Mutations in a minibinder against a DUF3263 domain-containing protein

The target was a DUF3263 domain-containing protein from Amnibacterium flavum.

Target sequence: MEDMLPPEELSLLTFQDTHPQHRGAKEAAIRTRFGIGSARFYQRVHSLVRRPDVVAEYPQLAFRILRLEESAEHRREERSRMRRVA

Starting binder sequence: PTREEKRRRALEHLGEIDRILEEAEGADEERKRKLAWRAYYHANDAAHNAKPTPSEARTQTFGLFYLALRGMADVVLRESREFARELREKLA

Predicted structure:
Amino acid sequence: MEDMLPPEELSLLTFQDTHPQHRGAKEAAIRTRFGIGSARFYQRVHSLVRRPDVVAEYPQLAFRILRLEESAEHRREERSRMRRVA
Amino acid sequence: PTREEKRRRALEHLGEIDRILEEAEGADEERKRKLAWRAYYHANDAAHNAKPTPSEARTQTFGLFYLALRGMADVVLRESREFARELREKLA
């Protein structure tokens, strides 16, 4: 049986879902709880929610995170165009 | 471009991150915001030279982009150092 997410990876997703804003002590909490920096945390969450097996197993959780990221990805494409013009 | 040339280009971008981190010492908040965006763009270009696909490169740099978008300049600058160190190790 294809195993569900390891507990550590599920914890990354549930932490992001319950702490969507990058505020206050979130950076320190990420480092304490997961042993990684914030950039690595967001990269891992981004990668995980795009796995089809994760979406199939945790659709509500994955889609909440994906919706937040969609706004950011749109801004990334926009900024790439402005960078070339500037 | 050859794999070796792409590796060289990636390393050049990582070198620019090092220079940006030096400029950030003592910089005010407005300067740090500009430097943080420059660091992100170099990290992104390095990733696009180092990764097999654009999708993988964008995934690798998503965290720095997100933090930069949120105005977390100090975090972006600090995390760019770690990004550069880790990518250098992979390219070595």

All structures and effects on binding were computed from a predicted interface, and none was measured.

The first design carried D45->G in binder helix 2, where the aspartate formed a salt bridge with target R83. This binder was predicted to underperform the parent sequence, the best design up to that point, by a wide margin. G45 made no stable target contact. The missing charge pair was a likely cause, although glycine may also have destabilized the helix.

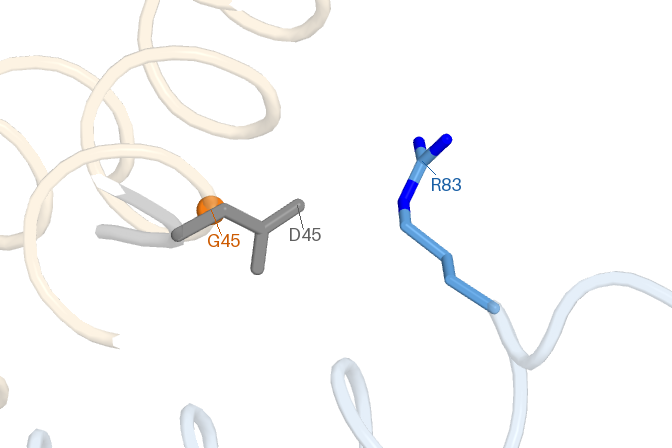
D45->G beside target R83, with the old side chain in gray, the new one in orange and target residues in blue. Throughout, dashed lines are the polar contacts of just the one model drawn; the text counts only contacts that most of the models share.

Y66->L/L67->M changed adjacent residues in binder helix 3. Y66 had rested against target Y42 and A72, and L67 against target H22, S38, A39 and Y42. Relative to the parent sequence, predicted binding was far worse. The binder could not be placed reliably on the target, suggesting a need for particular side-chain shapes here, but neither mutation could be blamed individually.

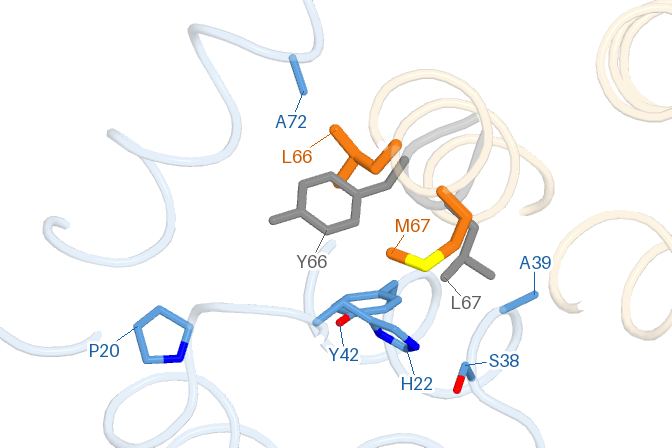
Y66->L/L67->M laid onto the earlier pose, with target H22, S38, A39, Y42 and A72.

F65->Y added a hydroxyl to a helix 3 ring that lay against target A72 and R76. The computed result was a large regression. Y65 contacted target E73 in a shifted pose, and binder W37 and Y41 left target R79 and R83 for R76. The original site apparently accommodated the extra polar group poorly.

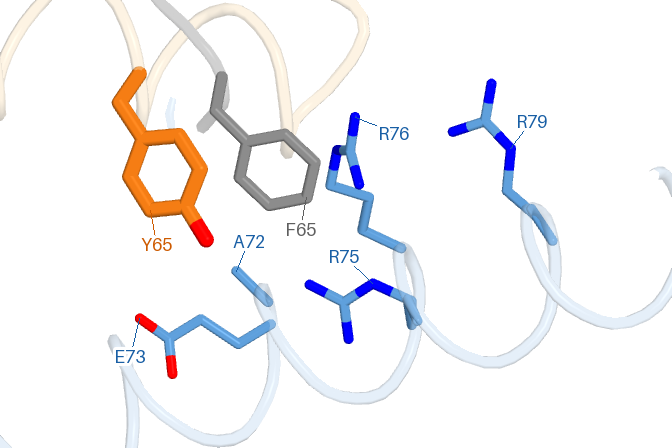
F65->Y with target A72, E73, R75, R76 and R79.

K51->F/L64->I replaced a loop lysine that had no stable target contact and a helix 3 leucine that leaned on target A39. This binder was predicted to outbind the parent sequence, and both mutations were carried forward. F51 found no lasting partner and I64 only grazed target A39, so the contacts did not explain the gain.

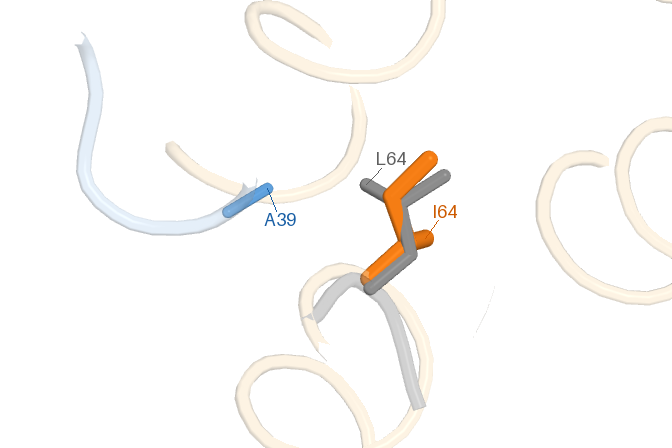
L64->I beside target A39.

E86->M removed a helix 4 carboxylate that had paired with target R40. Compared with the parent sequence, the design was expected to bind far more weakly. No reliable bound arrangement emerged. Methionine has roughly the reach of glutamate but no charge, so the salt bridge probably helped to anchor this helix.

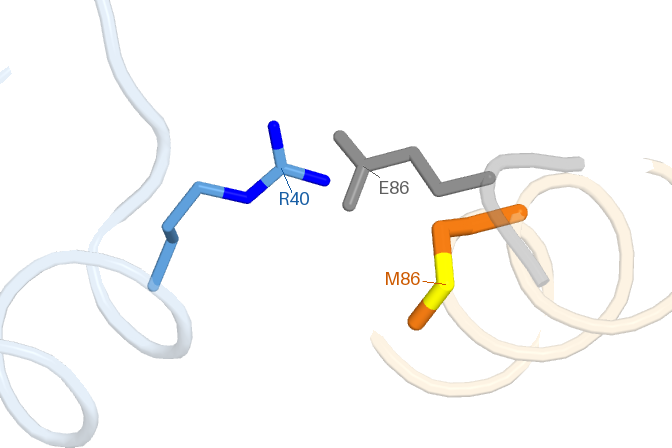
E86->M beside target R40.

Y66->I put a branched aliphatic residue in place of the ring that contacted target Y42 and A72. The prediction was a regression from the parent sequence. I66 retained only target Y42, while binder L67 lost target S38 and binder L69 lost target A72. Although binder T59 gained a hydrogen bond to target H46, the smaller side chain seemed to loosen the surrounding packing.

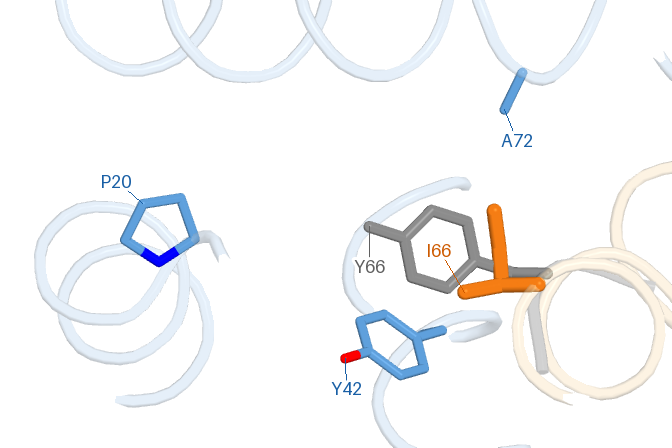
Y66->I with target P20, Y42 and A72.

L67->Q introduced an amide where leucine had sat among target H22, S38, A39 and Y42. The binder was predicted to fall far short of the parent sequence, and its position on the target became uncertain. Burying an amide is costly without hydrogen-bond partners, and glutamine probably also lacked the shape that let leucine fit.

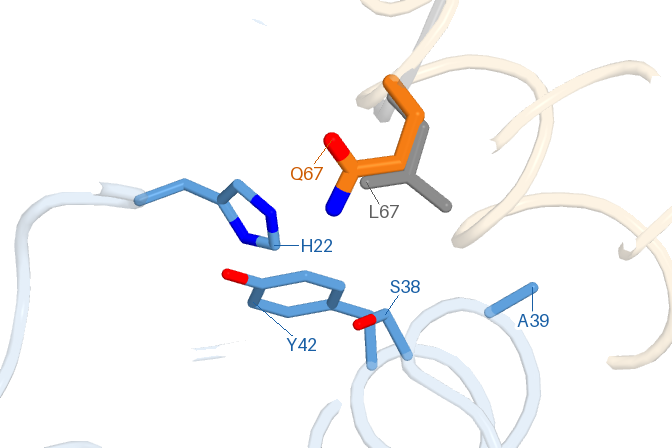
L67->Q laid onto the earlier pose, with target H22, S38, A39 and Y42.

F62->M/Y66->E replaced two aromatic residues in helix 3. F62 had spanned target Y42, H46, E69, A72 and E73, sharing Y42 and A72 with binder Y66. Relative to the parent sequence, modelled binding was far worse, with no dependable docking geometry. Losing both rings and placing a charge at a packed site plausibly disrupted the core of the interface, though these effects were not separated.

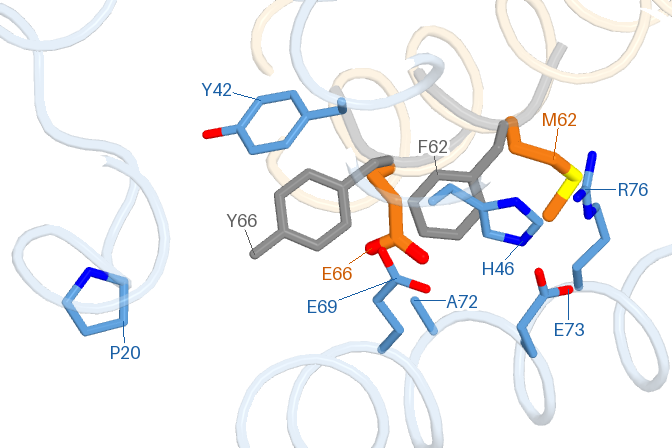
F62->M/Y66->E laid onto the earlier pose, with target Y42, H46, E69, A72 and E73.

R70->K altered a helix 3 residue that only brushed target Q21 and H22 in the parent sequence. The computed result was an improvement, and the mutation was kept. K70 had no persistent target contact, so no new interaction accounted for the gain. The arginine's guanidinium group appeared to be dispensable.

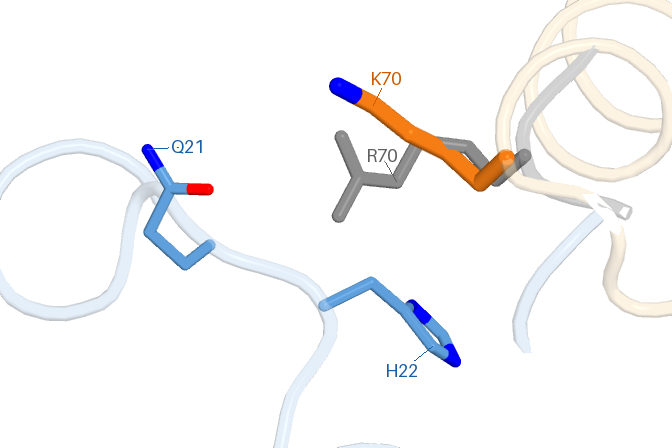
R70->K with target Q21 and H22.

Y66->M exchanged the ring lying on target Y42 and A72 for a flexible thioether chain. This binder was predicted to underperform the parent sequence substantially. M66 scarcely reached either target residue. Together with the isoleucine result, this suggested that hydrophobicity was insufficient and that the site favored a broad, rigid ring.

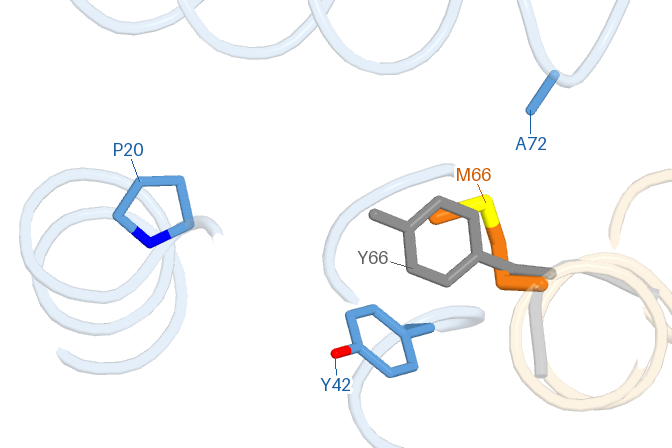
Y66->M with target P20, Y42 and A72.

W37->H reduced the helix 2 ring that lay against target R79. Relative to the parent sequence, expected binding was much weaker. H37 held no stable contact, and binder R58 and T61 lost their hydrogen bonds to target R76. An indole offers arginine a wide face for cation-pi interaction, which the smaller imidazole probably could not replace.

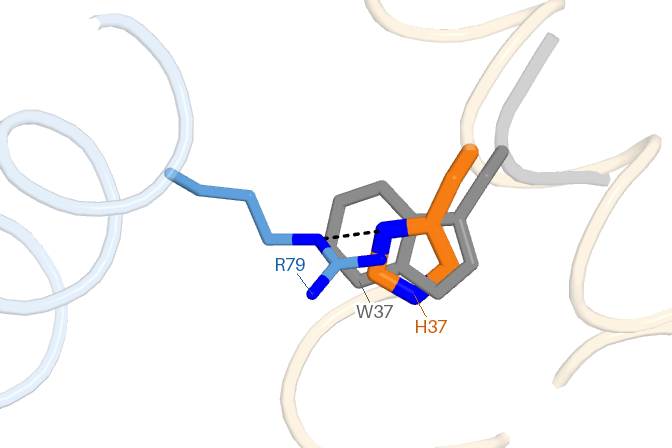
W37->H beside target R79.

F65->L/L69->F swapped residues one turn apart in helix 3. F65 had contacted target A72, R75 and R76, and L69 target A72 and R75. The swap was a predicted regression. L65 met target A72, E73 and R76, and F69 added target S71, but binder Y40 and the backbone of binder R58 lost hydrogen bonds to target R76. The rearranged packing apparently did not compensate.

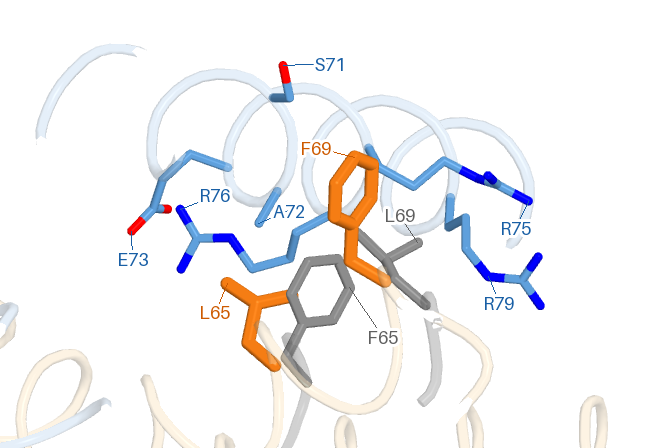
F65->L/L69->F with target S71, A72, E73, R75 and R76.

I64->V/V75->N changed an isoleucine in marginal contact with target A39 and a helix 4 valine resting on target E27. The binder was predicted to roughly match the parent sequence, which was retained. V64 still grazed target A39 and N75 hydrogen-bonded to target E27, while binder L67 lost target H22 and Y42. The polar gain and the packing loss may have cancelled.

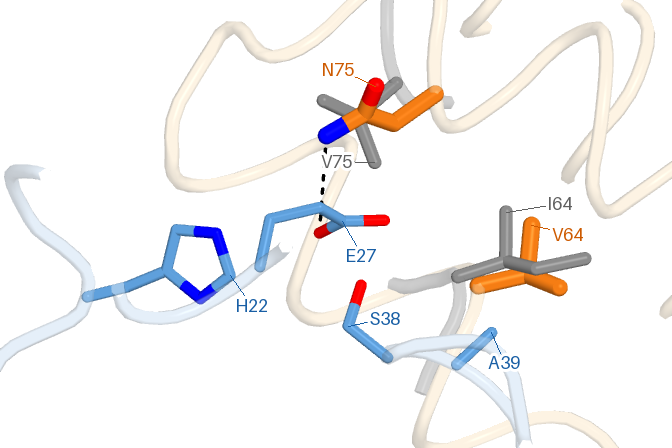
I64->V/V75->N with target H22, E27, S38 and A39.

F65->N placed a small polar residue where the ring had covered target A72, R75 and R76. Compared with the parent sequence, computed binding was far worse. N65 only skimmed target R76, which lost its hydrogen bonds to binder Y40 and R58, and binder D45 parted from target R83. As with tyrosine and leucine here, neighboring contacts changed, suggesting that phenylalanine helped to align this target helix.

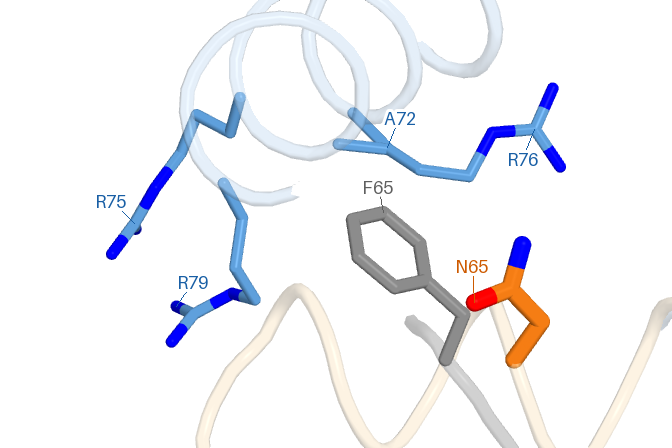
F65->N with target A72, R75, R76 and R79.

G63->S added a side chain where helix 3 passed close to target A39, Y42 and Q43 with little direct contact. The prediction was a large regression, and the binder had no well-defined placement. Glycine probably permitted a close approach that even serine obstructed, so its sparse contacts may have understated its importance.

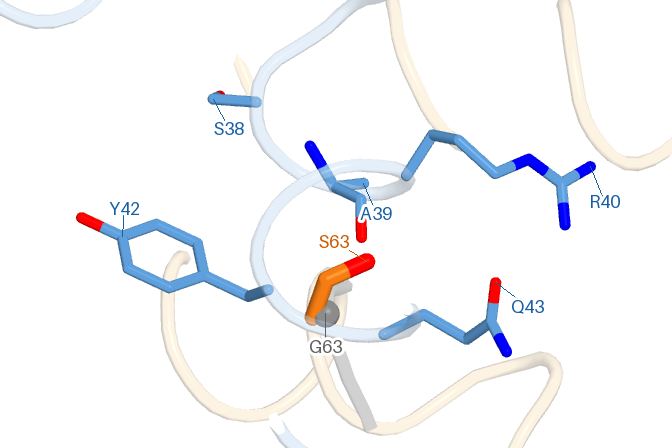
G63->S laid onto the earlier pose, with target A39, Y42 and Q43.

E79->D shortened an acidic residue in helix 4. The glutamate had contacted target G37 and A39 and hydrogen-bonded to the backbone of target S38, but lay near the like charge of target E27. This binder was predicted to outbind the parent sequence and replaced it. D79 bonded to the backbones of both target S38 and A39 and stayed against A39. Binder E82 gained a salt bridge to target R31, binder Q60 a hydrogen bond to target R40, and binder T59 a contact with target H46. The shorter carboxylate probably capped the start of the target helix more effectively, where backbone NH groups lack helical partners, while easing the repulsion.

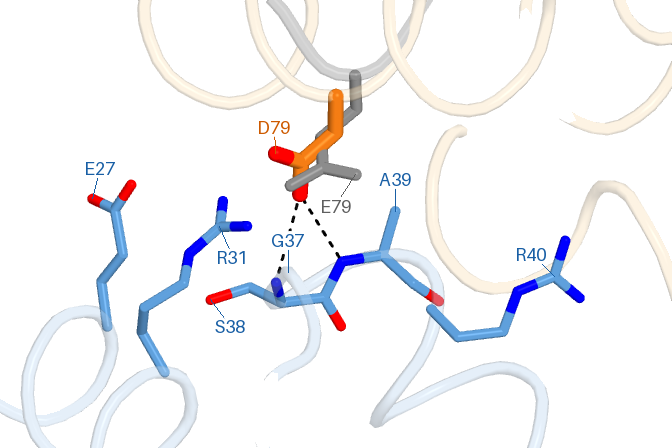
E79->D with target E27, R31, G37, S38, A39 and R40.

D45->S/Q60->E changed the aspartate paired with target R83 and the helix 3 glutamine hydrogen-bonded to target R40. Relative to the parent sequence, predicted binding was far worse. E60 formed a salt bridge with target R40, and binder S55 and T59 bonded to target R50. However, S45 had no stable partner, and binder W37 and Y41 lost their hold on target R79 and R83. The resemblance to D45->G pointed to the missing aspartate, although a cost from E60 could not be excluded.

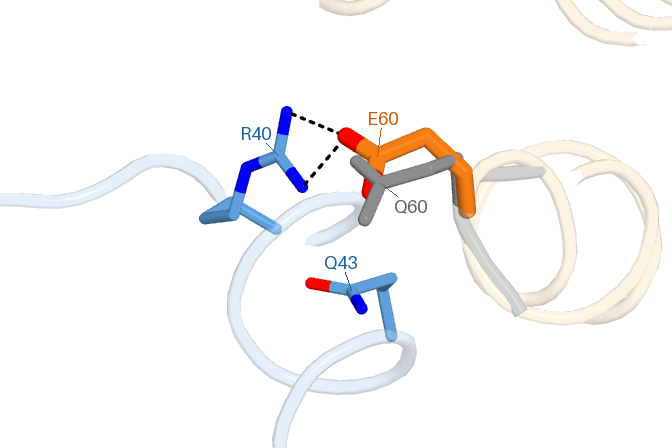
Q60->E with target R40 and Q43, with the old binder laid onto the new pose.

P52->S/I64->L replaced a loop proline without stable target contacts and the isoleucine that grazed target A39. The computed result was essentially no change, and the parent sequence was kept. S52 remained unengaged, while L64 restored fuller contact with target A39. Position 64 thus seemed tolerant of different aliphatic residues, although it was never mutated alone.

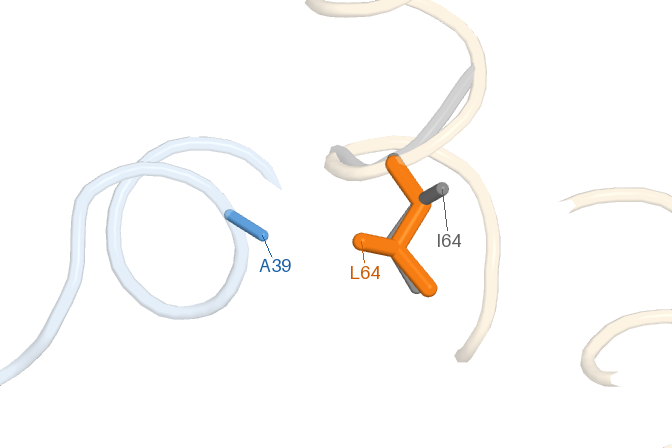
I64->L beside target A39.

L67->F/L69->V enlarged the leucine among target H22, S38, A39 and Y42 and shortened the one against target A72 and R75. The binder was predicted to underperform the parent sequence severely, and no trustworthy complex was obtained. Crowding at position 67 would fit the apparent shape preference seen with methionine and glutamine, but valine's shorter reach and lower helix propensity may also have contributed.

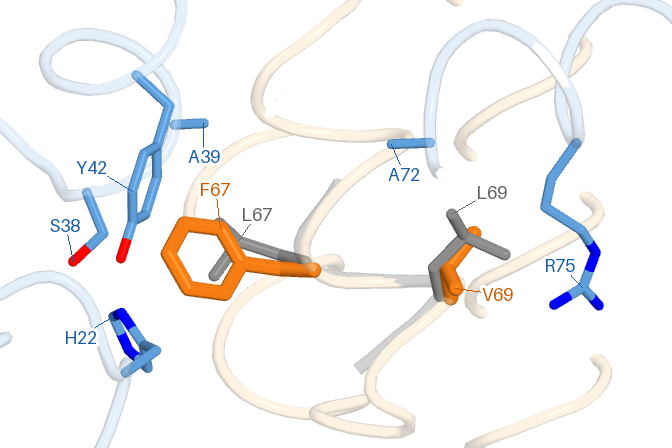
L67->F/L69->V laid onto the earlier pose, with target H22, S38, A39, Y42, A72 and R75.

The best design overall carried K51->F/L64->I/R70->K/E79->D. It had a confidently modelled interface and was predicted to bind far better than the starting binder.

Final binder sequence: PTREEKRRRALEHLGEIDRILEEAEGADEERKRKLAWRAYYHANDAAHNAFPTPSEARTQTFGIFYLALKGMADVVLRDSREFARELREKLA

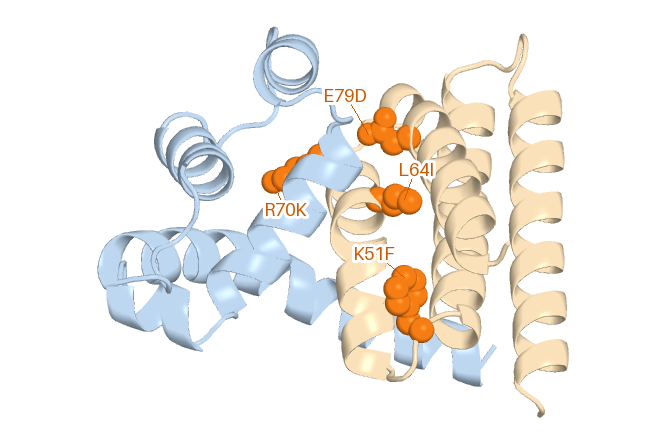
The final complex, with the target in pale blue, the binder in pale orange and side chains that differ from the start as orange spheres.

Overall, the predictions favored a closely fitted core on binder helix 3. Aromatic F62, F65 and Y66 covered the surface around target Y42, A72 and R76, leucines sat at positions 67 and 69, and glycine at 63 apparently left room for the target. Single mutations supported G63, F65, Y66 and L67, whereas F62 and L69 were changed only alongside other residues.

Around that core, the predictions favored a large ring at binder position 37 against target R79, carboxylates at positions 45 and 86 facing target R83 and R40, and a short aspartate at binder position 79 against the backbone of target S38 and A39. Lysine was preferred to arginine at position 70, and positions 52, 64 and 75 appeared more permissive. The changes to avoid, by these predictions, were neutralizing binder D45 or E86, shrinking the interface rings, adding polarity at positions 65 or 67, and placing a side chain at position 63.